A binder for this site on the DUF3892 domain-containing protein from Kribbella had to satisfy several kinds of chemistry at once. Strands presented methionine, leucine and tyrosine side chains that could be buried, while the surrounding loops presented amides, arginines and backbone groups that need polar partners if water is displaced.

Target sequence: MSLASQSMVLVTAIRLANGHDDLDGVTTVRWEGNAGPEESSIGDLVVWIARSRGHAYLQWPSGQRGPRLQVANQRTRRSVRSGLTADGSDGLLSLPRF

Starting binder: LLRIMRRALEEMRRARDRAYPLVTNRLRIARDIYIEEGDEKQAKDMVRMIIEGLRIFIERVGSSPTAEEFIRELEKAATDEEALKRLIRAVGRL

Predicted starting complex, target first:
Amino acid sequence: MSLASQSMVLVTAIRLANGHDDLDGVTTVRWEGNAGPEESSIGDLVVWIARSRGHAYLQWPSGQRGPRLQVANQRTRRSVRSGLTADGSDGLLSLPRF
Amino acid sequence: LLRIMRRALEEMRRARDRAYPLVTNRLRIARDIYIEEGDEKQAKDMVRMIIEGLRIFIERVGSSPTAEEFIRELEKAATDEEALKRLIRAVGRL
Repeated sequence: MSLASQSMVLVTAIRLANGHDDLDGVTTVRWEGNAGPEESSIGDLVVWIARSRGHAYLQWPSGQRGPRLQVANQRTRRSVRSGLTADGSDGLLSLPRF
Repeated sequence: LLRIMRRALEEMRRARDRAYPLVTNRLRIARDIYIEEGDEKQAKDMVRMIIEGLRIFIERVGSSPTAEEFIRELEKAATDEEALKRLIRAVGRL
């Protein structure tokens, strides 16, 4: 199931490029599809959010809803962010890695 | 509505189908979006995702009049704010 067919997604995990620990390093997201987990590149997610005007949220391991994802400019490309947590890091970086 | 919802959830639970945690979490998320953000449109979008998840469950099990009844109530909630409010209230009682 492609990201383009979704009206909303809940992002449950991220992949970081080797040696990276910041938003610039997020390359891939996992989201919970109705038929199972799906994976999309950060570039595809950016395009999808821009066209759908923000229909993505984080989903914590508890199952609870996290913040809405927004397109953001990063040093080298457009990416996404969810906003800062209490410790000053972005909530996207708090998700499990895969 | 609460009884209809509970029966559908229980059927998925008894079947040990992945739909049970998926639909349960999404119902709670729809409530949270509506209550915490006041965002009727996004809550309805989540309801549409729940409907699709139930349809996939029905396909896996072949037939579920219980899930179909719940879908009919969810379709009302996806298009009518008063129906959405009734759904949100019922979810709060889970």

The binder faced the site with its second helix (including positions 18 to 37) and its third (including 42 to 56). All structures and binding changes here were computed, and none was checked by measurement. Each step was compared with the parent, meaning the best design so far. Substitutions are always in the binder, and the residues they touch belong to the target.

Step 1 changed proline 21 to asparagine, where the proline had no stable target contact. This was likely a wash, and the parent stayed. Asn21 found no stable partner either, and the salt bridge from binder Asp39 to target Arg68 disappeared.

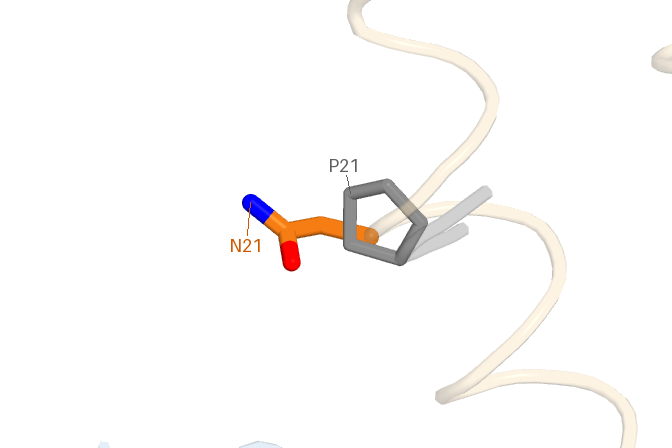
Proline 21 to asparagine, with the old side chain gray and the new one orange; target residues, blue in these close-ups, are too distant to appear. These views use one predicted model apiece and draw its polar contacts as dashes; the description keeps to bonds found in a majority of the models.

Step 2 combined isoleucine 33 to tyrosine, lysine 41 to tyrosine, aspartate 45 to histidine and methionine 46 to tyrosine. Ile33 had rested on Met8, Tyr57 and Arg65, and Met46 on Met8 and Leu10. Asp45 grazed Ser7 and Met8, while Lys41 had no lasting partner. The predicted effect was much weaker binding. No reliable pose emerged, perhaps because four new rings crowded the interface.

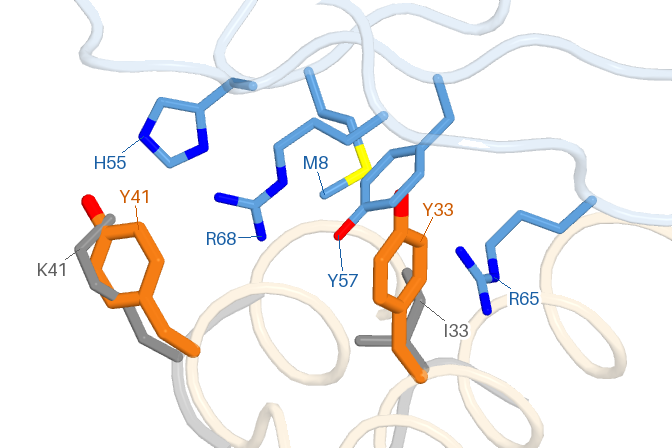
Isoleucine 33 and lysine 41 to tyrosine, overlaid on the parent's pose near target Met8, His55, Tyr57, Arg65 and Arg68.

Step 3 made leucine 22 to tyrosine, isoleucine 29 to alanine, isoleucine 33 to lysine and methionine 46 to isoleucine. Besides the contacts just described, Leu22 had lain against Glu32 and Asn34, and Ile29 against Leu10, Gln59 and Arg65. This sequence was predicted to bind far more loosely. Its placement was uncertain, and with four packing residues altered, no single one could be blamed.

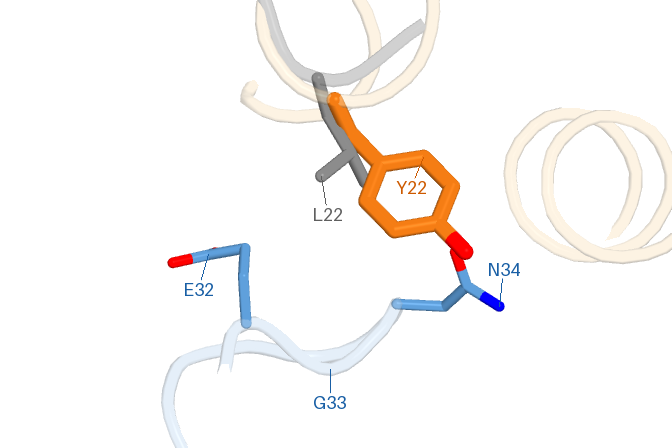
Leucine 22 to tyrosine, overlaid on the parent's pose near target Glu32, Gly33 and Asn34.

Step 4 changed methionine 49 to glutamine, replacing a side chain that leaned only on Met8. With Gln49 in place, predicted affinity was higher, and this became the parent. Gln49 packed along Gln6, Ser7 and Met8 and hydrogen bonded to Gln6 and the backbones of Ser7 and Met8, while its own backbone bonded to Asn34. An amide can both donate and accept hydrogen bonds, which probably suited this exposed backbone. The pose also shifted, bringing binder Pro21 onto target Gly63 and binder Asn25 onto target Leu10 and Gln59.

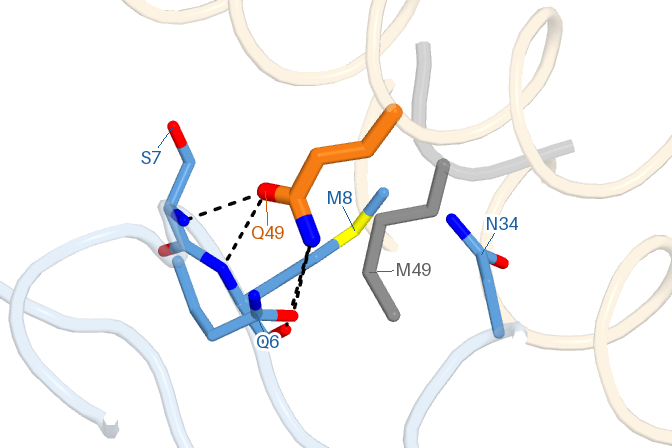
Methionine 49 to glutamine, with target Gln6, Ser7, Met8 and Asn34.

Step 5 combined proline 21 to glutamate, glutamine 42 to threonine, methionine 46 to tyrosine and glycine 53 to threonine. Pro21 had touched Gly63, Gln42 had bonded to His55 and the Arg53 backbone, Met46 had covered Met8 and His55, and Gly53 had brushed Asn34. The set was likely a major setback. It gave no trustworthy pose. Tyr46 also appeared in step 2, but was never tested alone.

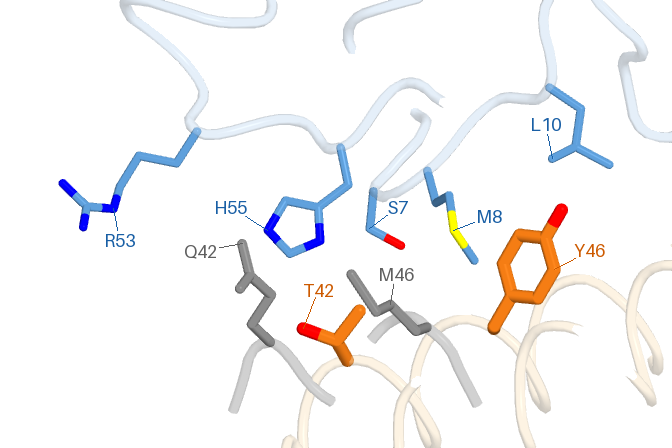
Methionine 46 to tyrosine and glutamine 42 to threonine, with target Ser7, Met8, Leu10, Arg53 and His55.

Step 6 changed aspartate 32 to glutamate, at a salt bridge with Arg65. The computed effect was far weaker binding. Glu32 of the binder bonded to the Arg65 backbone instead, and although binder Glu37 picked up the salt bridge, Pro21 and Asn25 lost their new target contacts. One extra methylene may have disturbed the helix's seating.

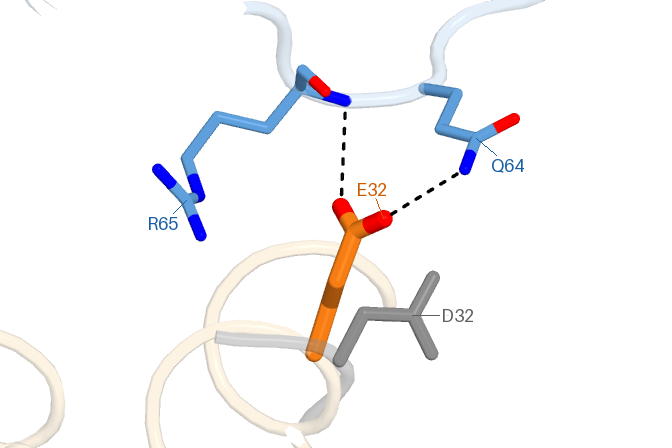
Aspartate 32 to glutamate, with the old binder overlaid on the new pose near target Gln64 and Arg65.

Step 7 made leucine 22 to arginine, isoleucine 29 to leucine, aspartate 45 to tyrosine and glycine 53 to alanine. Ile29 had sat among Met8, Leu10, Tyr57 and Arg65, while the other three only skimmed the target. The sequence was expected to bind much more loosely. Without a dependable pose, the cause stayed unresolved.

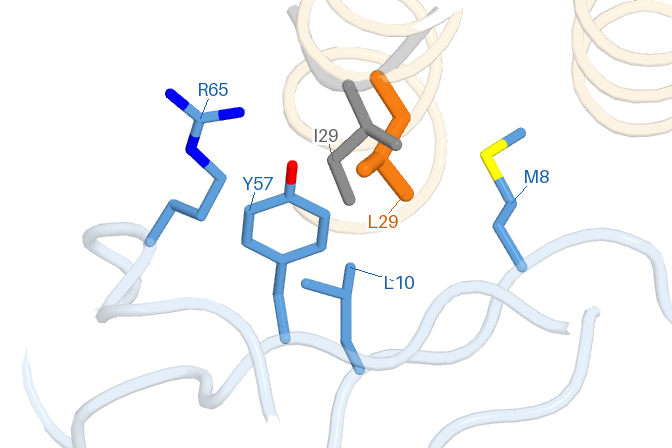
Isoleucine 29 to leucine, overlaid on the parent's pose near target Met8, Leu10, Tyr57 and Arg65.

Step 8 changed glycine 53 to serine, where the glycine just reached Asn34. With serine there, computed affinity was much lower. Ser53 hydrogen bonded to Asn34, but the pose moved, separating binder Pro21 from target Gly63 and binder Asn25 from target Leu10. There was probably too little room for a side chain.

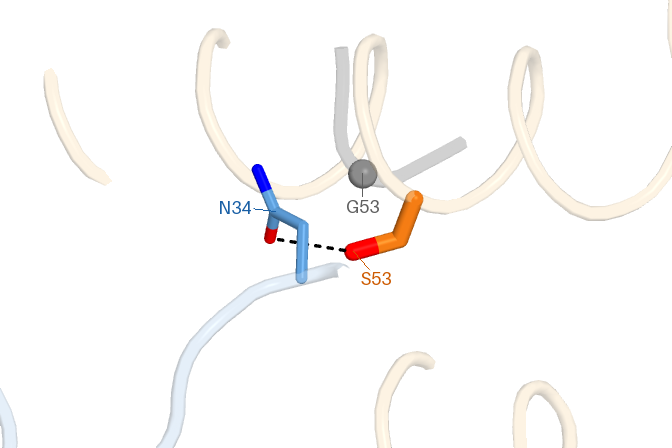
Glycine 53 to serine, beside target Asn34.

Step 9 changed glutamate 36 to glutamine, at a marginal contact with Arg68. This was likely a large setback. Gln36 had no consistent partner, and binder Glu37 and Met46 both left target His55. Lost attraction to the arginine may have mattered, though the contacts did not explain so large an effect.

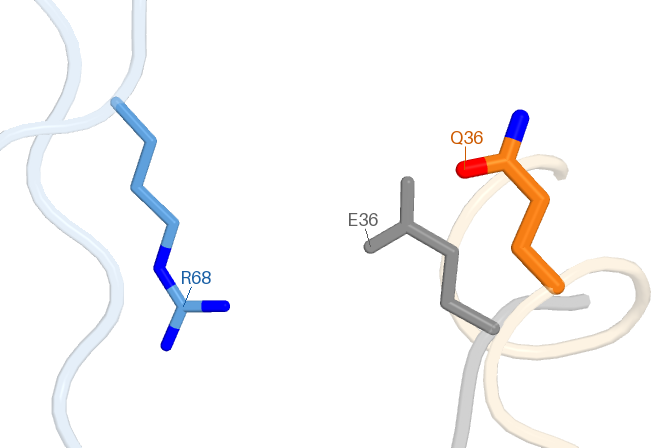
Glutamate 36 to glutamine, near target Arg68.

Step 10 changed glutamine 42 to tyrosine. Gln42 had packed against His55 and bonded to it and the Arg53 backbone. The predicted result was much weaker binding. Tyr42 kept the His55 contacts but not the backbone bond, and binder Met46 came off His55. A rigid ring may have fitted poorly where a flexible chain could adapt.

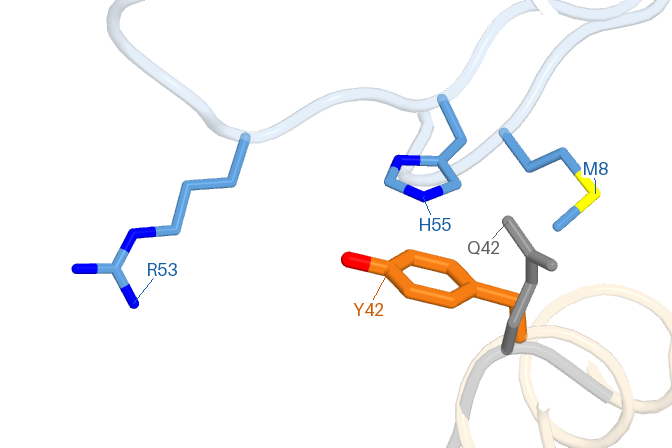
Glutamine 42 to tyrosine, with the old binder overlaid on the new pose near target Met8, Arg53 and His55.

Step 11 changed aspartate 45 to glutamate, where the aspartate had lightly touched Ser7. The variant was modelled as binding far more loosely. Glu45 pressed on Ser7, while binder Gln49 lost its bond to that residue's backbone and binder Glu37 and Met46 left target His55. The longer chain plausibly interfered with the glutamine one turn away.

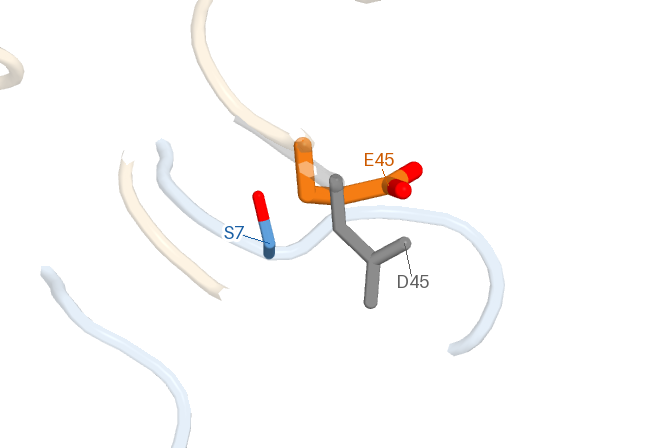
Aspartate 45 to glutamate, beside target Ser7.

Step 12 changed glycine 53 to asparagine, again at the faint Asn34 contact. Predicted affinity was much lower. Like serine, Asn53 bonded to Asn34, shifted the pose and cost the same Pro21 and Asn25 packing. The added bond apparently could not pay for the displacement.

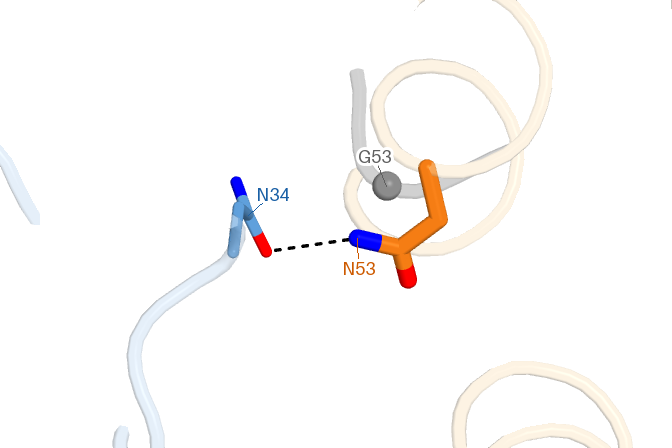
Glycine 53 to asparagine, beside target Asn34.

Step 13 changed isoleucine 29 to lysine, amid Met8, Leu10, Tyr57 and Arg65. This was likely a severe setback. No credible pose remained, presumably because a positive charge was unwelcome on a nonpolar patch bordered by arginine.

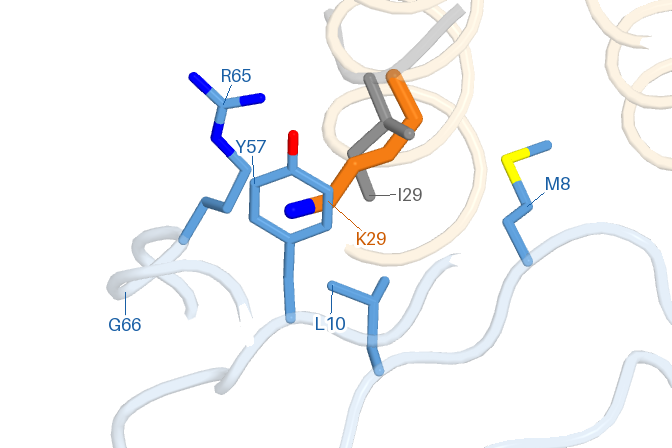
Isoleucine 29 to lysine, overlaid on the parent's pose near target Met8, Leu10, Tyr57 and Arg65.

Step 14 returned to proline 21 to asparagine, with the proline now resting on Gly63. The predicted effect was stronger binding, and the variant became the parent. Asn21 kept that contact and binder Arg60 reached target Ala35, although three hydrogen bonds were lost elsewhere. Removing a helix proline may have paid off only once this position met the target, which would explain the difference from step 1.

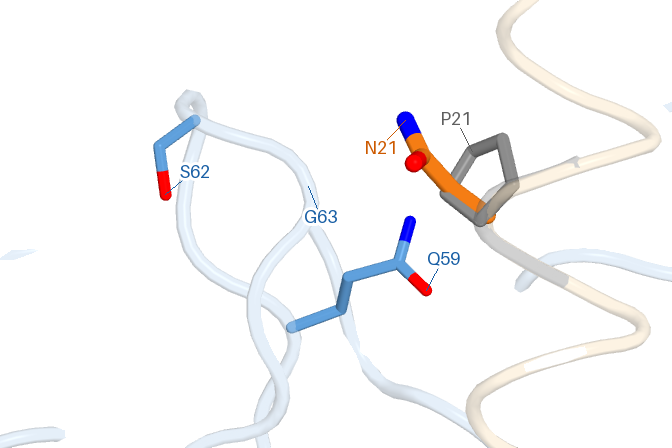
Proline 21 to asparagine, with target Gln59, Ser62 and Gly63.

Step 15 combined leucine 22 to isoleucine, arginine 26 to methionine, isoleucine 29 to valine and glutamine 42 to methionine. Leu22 had touched Glu32, Arg26 had lain on Met8 and bonded to Asn34, and Ile29 and Gln42 had the contacts given in steps 13 and 10. The sequence was predicted to bind more tightly, so all four were carried forward. Ile22 added Leu10, Met26 covered Met8 and Gly33, Val29 retained Met8, Tyr57 and Arg65, and Met42 lay against Arg53 and His55. Nonpolar packing seemed to outweigh the lost hydrogen bonds, but individual contributions could not be separated.

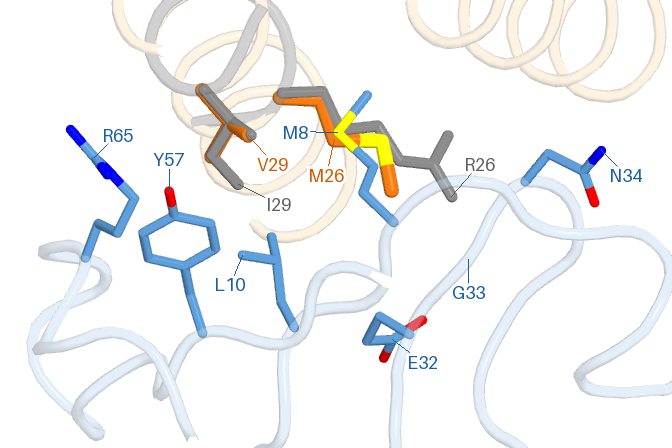
Arginine 26 to methionine and isoleucine 29 to valine, with target residues including Met8, Leu10, Gly33, Tyr57 and Arg65.

Step 16 changed glutamine 49 to isoleucine. Gln49 had bonded to Gln6 and the Ser7 and Met8 backbones, and also touched Asn34. With isoleucine there, expected affinity was far lower. The binder could not be placed with confidence, consistent with a branched hydrocarbon leaving those polar groups unpaired.

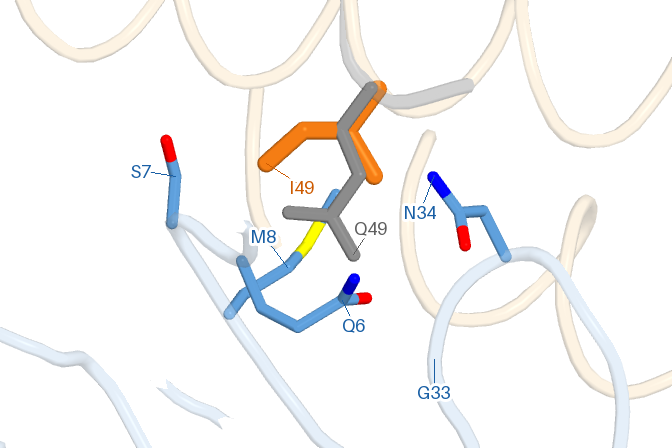
Glutamine 49 to isoleucine, overlaid on the parent's pose near target Gln6, Ser7, Met8, Gly33 and Asn34.

Step 17 changed methionine 26 to leucine, where the methionine covered Met8 and Gly33. This was likely a wash, and the parent was kept. Leu26 packed on Met8 and Leu10 instead, suggesting that either nonpolar chain could serve.

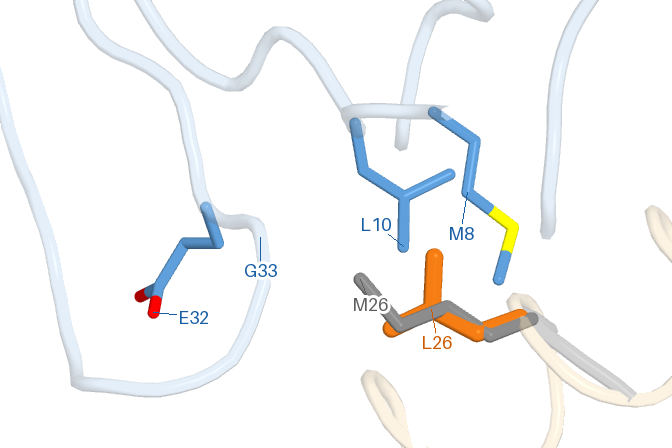
Methionine 26 to leucine, with target Met8, Leu10, Glu32 and Gly33.

The best design came from step 15 and carried Asn21, Ile22, Met26, Val29, Met42 and Gln49. It was predicted to bind far better than the start, with a confidently modelled interface.

Final binder: LLRIMRRALEEMRRARDRAYNIVTNMLRVARDIYIEEGDEKMAKDMVRQIIEGLRIFIERVGSSPTAEEFIRELEKAATDEEALKRLIRAVGRL

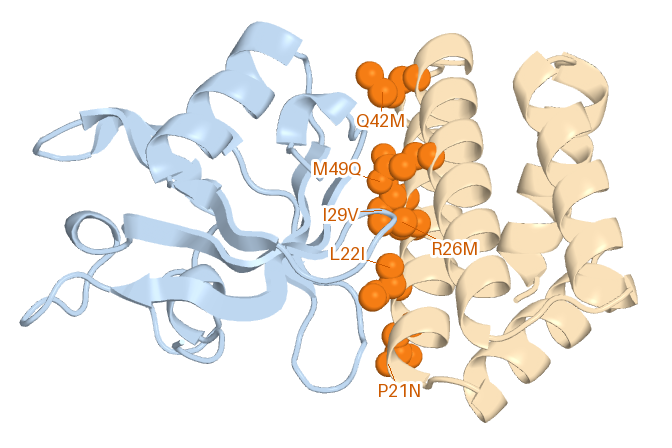
The final complex, with the target pale blue, the binder pale orange and side chains differing from the start as orange spheres.

For this target, the predictions favored aliphatic side chains at binder positions 22, 26, 29, 46 and 50, together covering target Met8, Leu10 and Tyr57, with a flexible methionine at 42 against His55. The clearest preference was for glutamine at 49, paired with the target's Gln6 to Met8 stretch. Asparagines at binder 21 and 25 met target Gly63, with Asn25 also bonding to Gln59. Around the rim, binder Asp32, Glu37 and Asp39 paired with target Arg65, Arg68 and Arg53, respectively, and binder Arg18 with target Glu32.

The predictions argued against lysine at binder 29, tyrosine at 42, isoleucine at 49, lengthening the aspartates at 32 and 45, neutralizing Glu36, and replacing Gly53. A new local hydrogen bond was a poor trade when it unseated the rest of the interface.